# Nanobody mutations against the phosphocarrier protein HPr

The target is bacterial phosphocarrier protein HPr: MTRKPHAQQPANGHAVVKDLTIVNRFGIHARPAALFVRTASQFACDIEVEKNGSTVSAKSIMGLLTLEGSQGSVIRIRARGADAKEAVAALQELIEKKFYED

The starting nanobody (both chains are numbered sequentially): QVQLQQSGGGLVQAGGSLRLSCAASGRNASKLPIGWFRQAPGKEREFVGGINWNGRSITYADSVRGRFTISRDDAKATVYLQMNSLKPEDTAVYYCATDDPDVVSDDVHANLIWGQGTQVTVSS

Folding the sequences together gives this model.
């Protein structure tokens, strides 16, 4: 059983923020949500995903499924912590690779 | 350790209504995001809809939008699925689920803690 990393409080409070467009055909359904969570969980930083005023943890499958991240949707990723830049870059790559679908 | 106890379900005529309940117990039970899934015979479990921990983000699958409503009662740590205008194709075992904080997997179902399942049968 794989444990999720525990988040540490960041030493510096600046967030890395990026708006990304969902480009895969069927959007963030169950499998993309699981991949997103696995990717986000590799990093210790606090990572949130926002769409249309709703904010969820990037490390919560149920949270991601409730955002309705369809193709063409813009989501905002906000990461705080020492590995925040790396986390955002990894999530951006996952989205740009269409969650390895298509 | 979180547990989900389901209730409700049964046999109903097409056009009828049922209300399913998912009562959570354990750590942070009243603050859990809860999703509903269903599994018809021979099919994989599919997402029906879900509600975030604060009740402000609620999503439905297109096949049930406008007919099903999700709500929560935080005092009872319970989430409800109100199913109206039921159709024979809604016949399935319905499961509630929440995040398992101890598991990270590519298999979405392995990442979740599941209720025991409730049969819903809609007769034509």
């Amino acid at each position: 059983m794989t444990r999720k990393p525990h988040a540490q409080q960041p030493a510096n409070g600046h967030a890395v923020v990026k708006d990304l467009t969902i480009v895969n055909r069927f959007g963030i359904h169950a499998r993309p949500a699981a991949l997103f969570v696995r990717t986000a969980s590799q990093f210790a930083c606090d990572i949130e995903v926002e769409k249309n005023g709703s904010t969820v943890s990037a490390k919560s499958i149920m949270g991601l499924l409730t955002l309705e991240g369809s193709q063409g949707s813009v989501i905002r990723i906000r990461a705080r912590g020492a590995d925040a830049k790396e986390a955002v870059a990894a999530l951006q790559e996952l989205i740009e690779k269409k969650f390895y679908e298509d | 350790q979180v547990q989900l106890q389901q209730s409700g379900g049964g046999l109903v005529q097409a056009g009828g209504s049922l209300r399913l309940s998912c009562a959570a117990s354990g750590r942070n039970a009243s603050k859990l995001p809860i999703g509903w899934f269903r599994q018809a015979p021979g099919k994989e479990r599919e997402f029906v809809g879900g509600i975030n921990w604060n009740g402000r983000s609620i999503t439905y699958a297109d096949s049930v939008r406008g007919r099903f409503t999700i709500s929560r009662d935080d005092a009872k740590a319970t989430v409800y699925l109100q199913m109206n205008s039921l159709k024979p194709e809604d016949t399935a075992v319905y499961y509630c689920a929440t995040d398992d904080p101890d598991v990270v997997s590519d298999d979405v179902h392995a990442n979740l803690i599941w209720g025991q399942g409730t049969q819903v049968t809609v007769s034509s």

All structures and binding effects here are computed, and none has been measured.

## Ile34 to Val and Asn52 to Thr

The binder's Ile34 (CDR1) grazes target Met62, while its Asn52 (CDR2) grazes target Thr55, Val56 and Thr66. What happens with Val at 34 and Thr at 52?

Result: Predicted binding is about unchanged, so the starting design remains the incumbent. Both replacements still only brush the target, which probably explains the indifference.

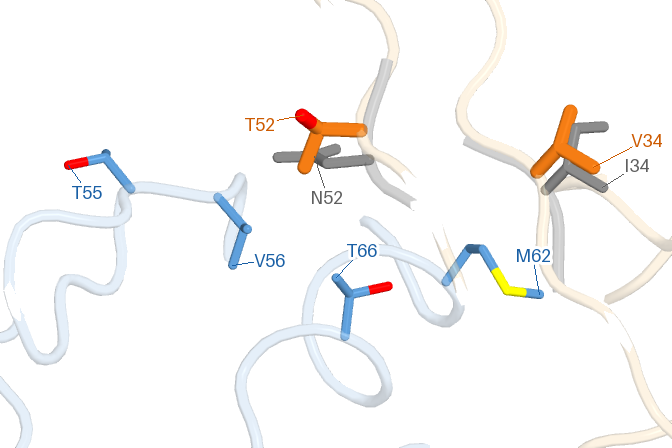
Asn52 to Thr and Ile34 to Val near target Thr55, Val56, Met62 and Thr66, with old side chains gray, new ones orange and target residues blue. Each close-up shows one of several predicted models, with close polar atoms joined by dashes; some don't hold up in repeat predictions, and the text doesn't count them.

## Asp99 to Glu

In CDR3, Asp99 hydrogen-bonds to target Ser60 and the backbone of Ile61 and Met62, and rests against Ser60 and Met62. How does the longer Glu fare?

Result: The modelled interaction gets weaker, and Asp stays. Glu loses the bond to Ile61, and binder Leu112 also loses contact with that residue. The extra methylene likely misplaces the carboxylate against the target backbone.

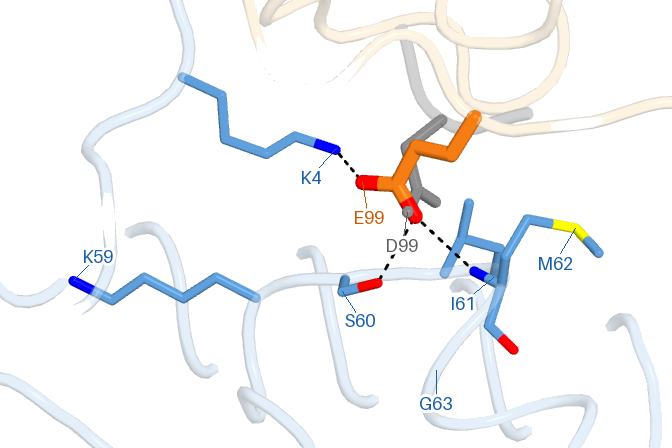
Asp99 to Glu beside target Ser60, Ile61, Met62 and Gly63.

## Gly50 to Pro and Arg56 to Lys

In CDR2, Gly50 lightly touches target Thr66, and Arg56 lightly touches target Ser54. What do Pro50 and Lys56 do?

Result: This variant is a poorer predicted binder and is dropped. Pro50 meets Thr66, while Lys56 makes no lasting contact. Binder Thr59 stops leaning on Thr66, and binder Arg65 loses its salt bridge to target Glu68. Proline may distort this stretch, though the mutations cannot be judged separately.

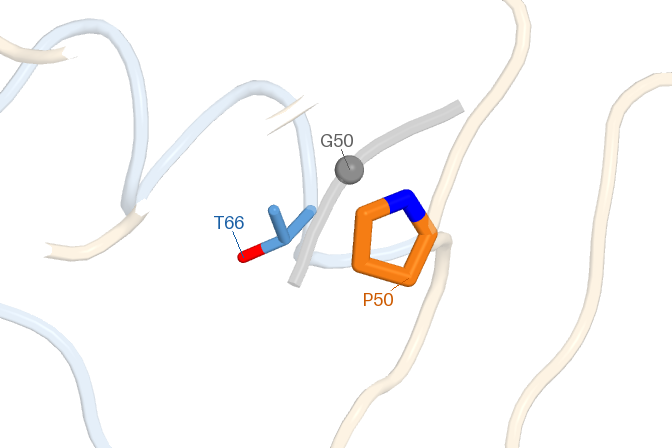
Gly50 to Pro beside target Thr66.

## Ser57 to Ala

Ser57 in CDR2 hydrogen-bonds to the backbone of target Thr66. What follows when Ala removes its hydroxyl?

Result: The predicted interaction holds about level, and the incumbent stays. Ala only skims target Ser54 and Thr66, so the lost bond appears to contribute little by itself.

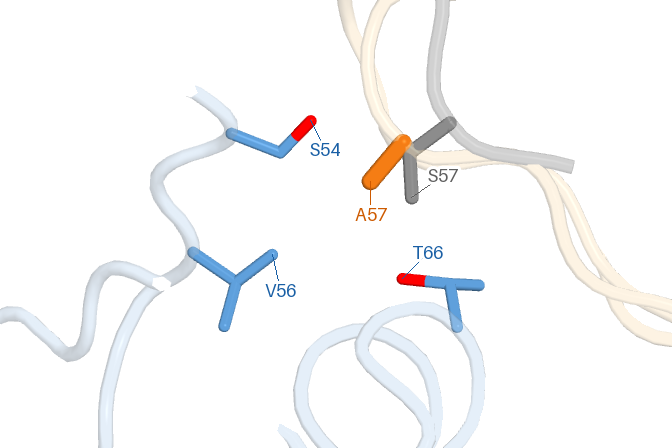
Ser57 to Ala near target Ser54, Val56 and Thr66.

## Gly35 to Pro and Asp106 to Trp

Gly35 in CDR1 grazes target Met62, and Asp106 in CDR3 lies against target Arg38 in a salt bridge. How do Pro35 and Trp106 compare?

Result: The pair is computed to be strongly unfavorable and is discarded. The binder has no reliable placement, so contacts cannot explain the outcome. Proline could strain the fold, or tryptophan could be too large.

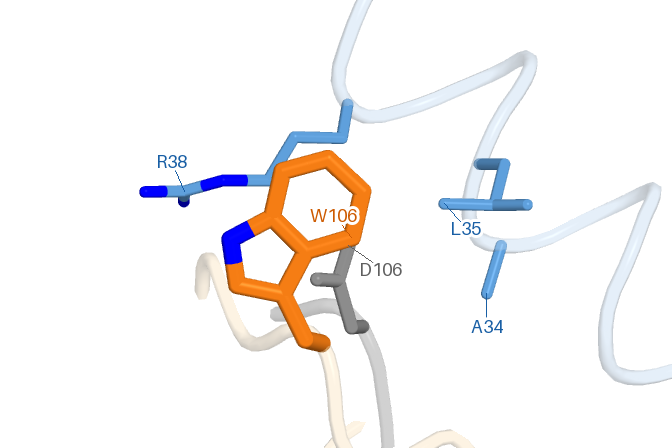
Asp106 to Trp near target Ala34, Leu35 and Arg38.

## Gly35 to Met and Gly50 to Ser

These binder glycines sit at the fringes of target Met62 and Thr66, respectively. What if Gly35 becomes Met and Gly50 becomes Ser?

Result: The variant is predicted to bind far worse and is set aside. Its position on the target is again uncertain. One or both sites may lack room for a side chain.

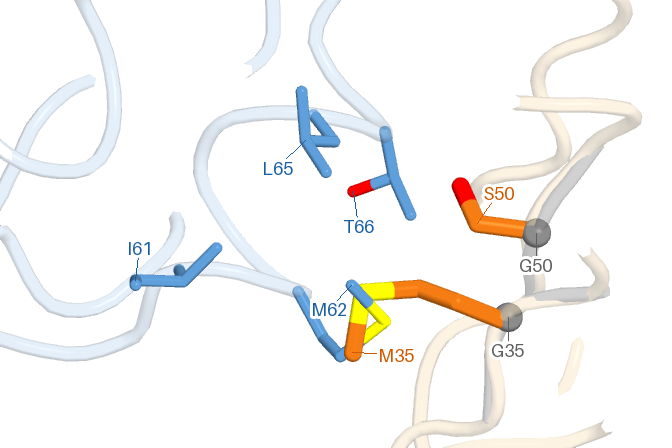
Gly35 to Met and Gly50 to Ser, laid onto the earlier design's pose, near target Ile61, Met62, Leu65 and Thr66.

## Asp100 to Asn and Asp106 to Leu

In CDR3, Asp100 has no persistent target contact, while Asp106 pairs with target Arg38. What comes of changing Asp100 to Asn and Asp106 to Leu?

Result: The modelled interaction gets stronger, making this the incumbent. Leu106 lies against target Leu35 and Arg38, Asn100 stays out of contact, and binder Arg56 gains a backbone hydrogen bond with target Ser54. Hydrophobic contact along this helix may be worth more than an exposed salt bridge, but neither mutation is tested alone.

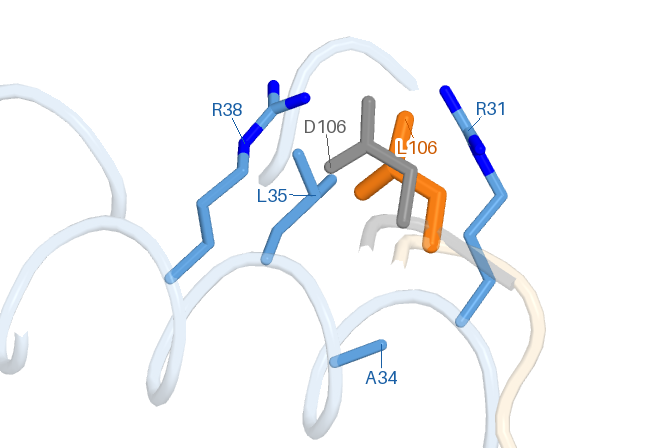
Asp106 to Leu near target Arg31, Ala34, Leu35 and Arg38.

## Ser57 to Asn and Leu112 to Trp

The incumbent's Ser57 hydrogen-bonds to both the backbone and side chain of target Thr66, and its Leu112 (CDR3) rests on target Ile61 and Met62. How do Asn57 and Trp112 perform?

Result: Together they are computed to be unfavorable and are not kept. Asn57 still touches Thr66 but bonds to target Ser54, while binder Arg56 loses its bond there. Trp112 additionally reaches target Leu65, and binder Val104 meets target Val37. The contacts do not clearly explain the decline.

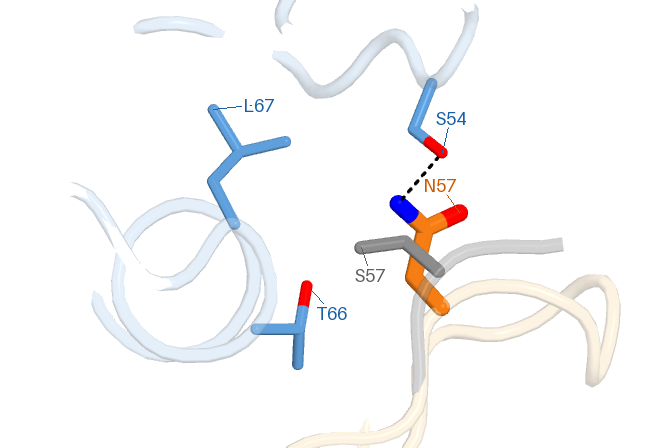
Ser57 to Asn near target Ser54, Thr66 and Leu67.

## Gly50 to Phe and Leu106 to Gly

Binder Gly50 skims target Thr66, and binder Leu106 covers target Leu35 and Arg38. What happens with Phe at 50 and Gly at 106?

Result: The variant is a much poorer predicted binder and is dropped. The pose shifts, with Phe50 against target Ser60, Met62 and Gly63, and Gly106 just brushing target Ala30 and Arg31. New contacts form, including a salt bridge from binder Arg56 to target Asp46, but binder Pro33 and Phe47 leave target Met62 and Leu65. Added bulk at 50, lost bulk at 106, or both may displace the binder.

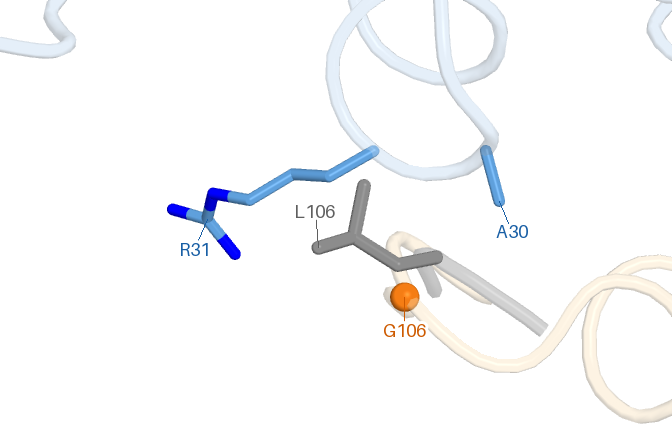
Leu106 to Gly near target Ala30 and Arg31, with the old binder laid onto the new pose.

## Pro33 to His

Pro33 in CDR1 sits against target Met62. What does His do in its place?

Result: The variant is predicted to bind better and becomes the incumbent. His33 contacts both Met62 and Gly63, and its compact ring plausibly fits the space left by the target's glycine. The gain comes despite losing the bonds from binder Arg56 to target Ser54 and from binder Ser57 to the target's Thr66 side chain.

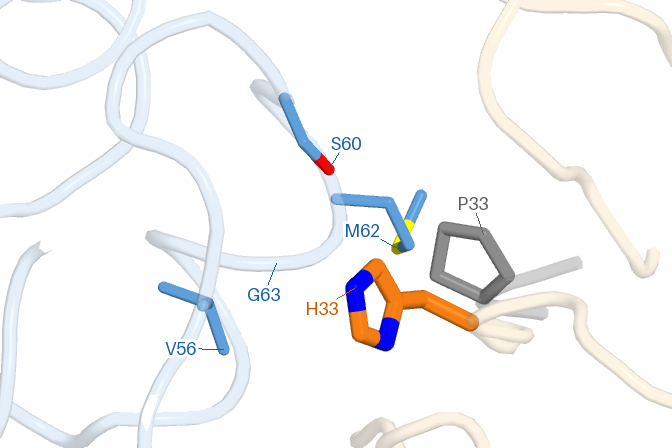
Pro33 to His near target Val56, Ser60, Met62 and Gly63.

## Leu106 to Phe

Binder Leu106 spans target Leu35 and Arg38. How does aromatic Phe compare?

Result: The modelled interaction gets weaker, so Leu remains. Phe106 keeps Arg38 but loses Leu35, although binder Val108 picks up target Ala34. A branched aliphatic side chain seems to fit this helical surface better than a flat ring.

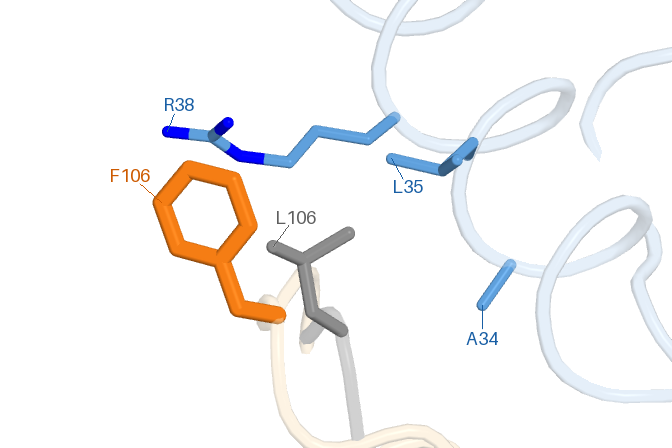
Leu106 to Phe near target Ala34, Leu35 and Arg38.

## Ile34 to Val

Binder Ile34 still only grazes target Met62. What does Val do on its own?

Result: The mutation is computed to be roughly neutral and is not adopted. Val makes the same faint contact, suggesting that the missing carbon matters little.

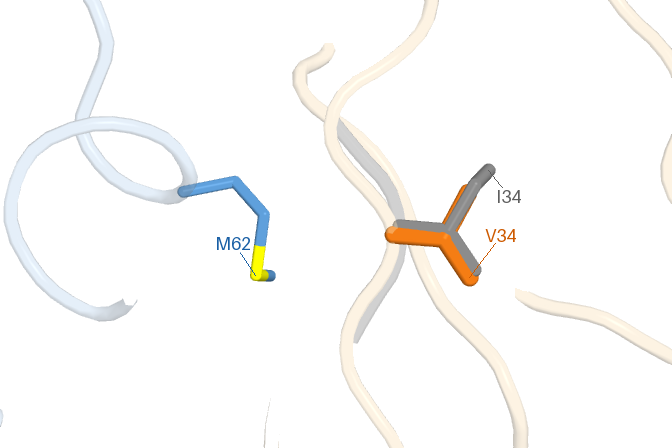
Ile34 to Val near target Met62.

## Asp99 to Ser

Binder Asp99 nestles against target Ser60 and Met62, bonding to Ser60 and the backbone of Ile61 and Met62. What happens with small, uncharged Ser?

Result: Predicted binding is about the same, and Asp stays. Ser makes less close contact but preserves those hydrogen bonds. Together with the Glu variant, this suggests that short reach matters more than charge.

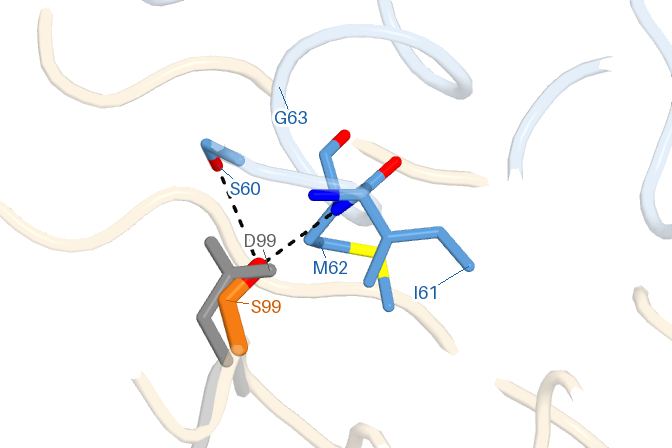
Asp99 to Ser beside target Ser60, Ile61, Met62 and Gly63.

## Val108 to Pro

Val108 in CDR3 touches target Ala30 and Ile61. What is the effect of Pro?

Result: This is a better predicted binder and takes over as the incumbent. Pro108 trades Ile61 for target Arg31 and Ala34 while keeping Ala30, and binder Asn52 settles against target Thr66. The small ring likely suits this alanine-rich helix face and may steady the loop.

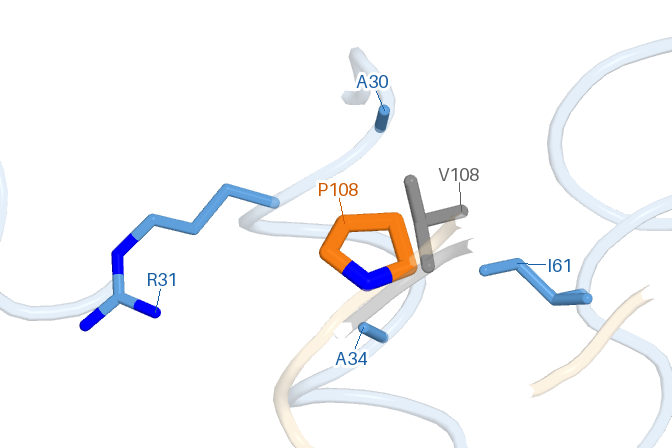
Val108 to Pro near target Ala30, Arg31, Ala34 and Ile61.

## His33 to Tyr

Binder His33 lies over target Met62 and Gly63. How does the larger Tyr fare?

Result: The modelled interaction gets much weaker, and His is retained. Tyr33 additionally reaches target Val56, but binder Asn52 loses its contact with target Thr66, and binder Ser57 loses its bond to that residue's backbone. The longer side chain may pry CDR2 away.

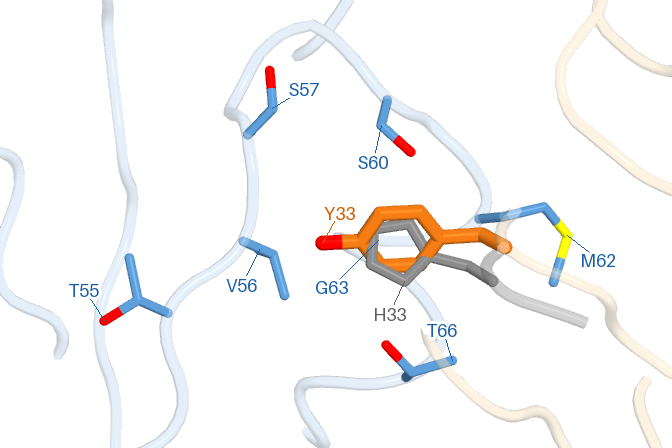
His33 to Tyr near target Val56, Ser60, Met62, Gly63 and Thr66.

## His33 to Gln and Ala97 to Met

Binder His33 contacts target Met62 and Gly63, while Ala97 in CDR3 just skims Met62. What do Gln33 and Met97 bring?

Result: The variant is predicted to bind far worse and is discarded. No dependable pose emerges, leaving the cause open. Losing the ring at 33 or crowding position 97 could each contribute.

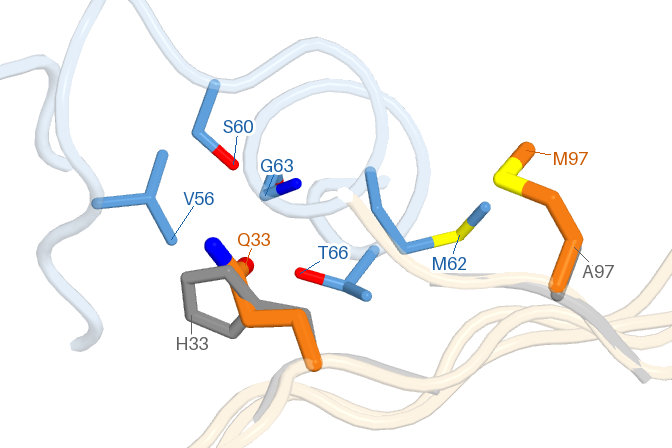
His33 to Gln and Ala97 to Met, laid onto the earlier design's pose, near target Val56, Ser60, Met62, Gly63 and Thr66.

## His33 to Pro and Pro108 to Phe

Binder His33 covers target Met62 and Gly63, and binder Pro108 covers target Ala30, Arg31 and Ala34. What follows from restoring Pro33 and introducing Phe108?

Result: The combination is computed to be unfavorable, and the incumbent stands. Pro33 loses Gly63, while Phe108 trades Arg31 and Ala34 for target Ile61 and Leu65. Undoing the earlier gain at 33 may account for the decline, so the effect of Phe alone is unknown.

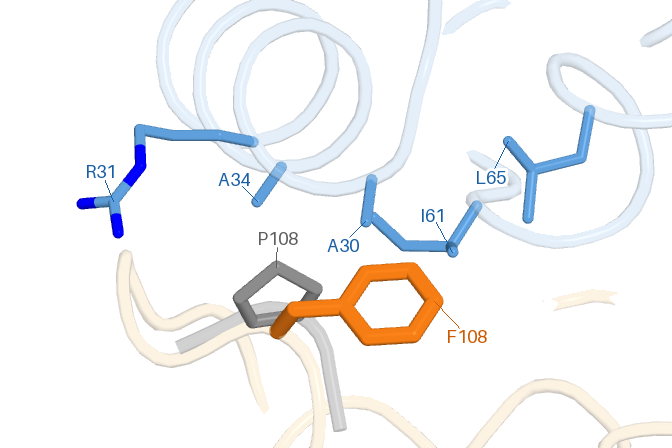
Pro108 to Phe near target Ala30, Arg31, Ala34, Ile61 and Leu65.

## The final design

The best design carries Pro33 to His, Asp100 to Asn, Asp106 to Leu and Val108 to Pro. It is predicted to bind far better than the start, with a confidently modelled interface.

Its sequence is: QVQLQQSGGGLVQAGGSLRLSCAASGRNASKLHIGWFRQAPGKEREFVGGINWNGRSITYADSVRGRFTISRDDAKATVYLQMNSLKPEDTAVYYCATDNPDVVSLDPHANLIWGQGTQVTVSS

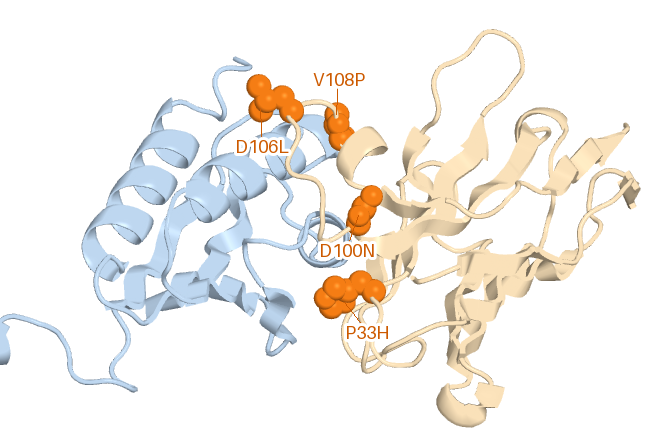
The final complex, with the target pale blue, the binder pale orange and the side chains that differ from the start as orange spheres.

## What HPr wants from a binder

The predictions favor close coverage of two helical patches. On the first, target Ile61, Met62, Gly63 and Leu65 are enclosed by binder His33, framework Phe37 and Phe47, Asn111 and Leu112. Position 33 does best with histidine's compact ring. Position 99 favors a short polar side chain, Asp or Ser, that bonds to target Ser60 and the adjoining backbone.

On the second patch, the predictions favor modest nonpolar side chains: binder Pro108 against target Ala30, Arg31 and Ala34, and binder Leu106 against target Leu35 and Arg38. Binder Val104 adds contact with target Arg38 and Ser41.

At the edge, binder Asn52, Ser57 and Thr59 meet target Thr66, and binder Arg65 pairs with target Glu68. Position 57 tolerates Ala, and position 34 tolerates Val.

The predictions argue against Tyr33, Glu99 and Phe106. They also suggest keeping Gly35, Gly50 and Ala97 small, though these were changed only alongside other mutations. Extra contacts from a larger side chain often come with losses elsewhere, so fit appears to matter more than size.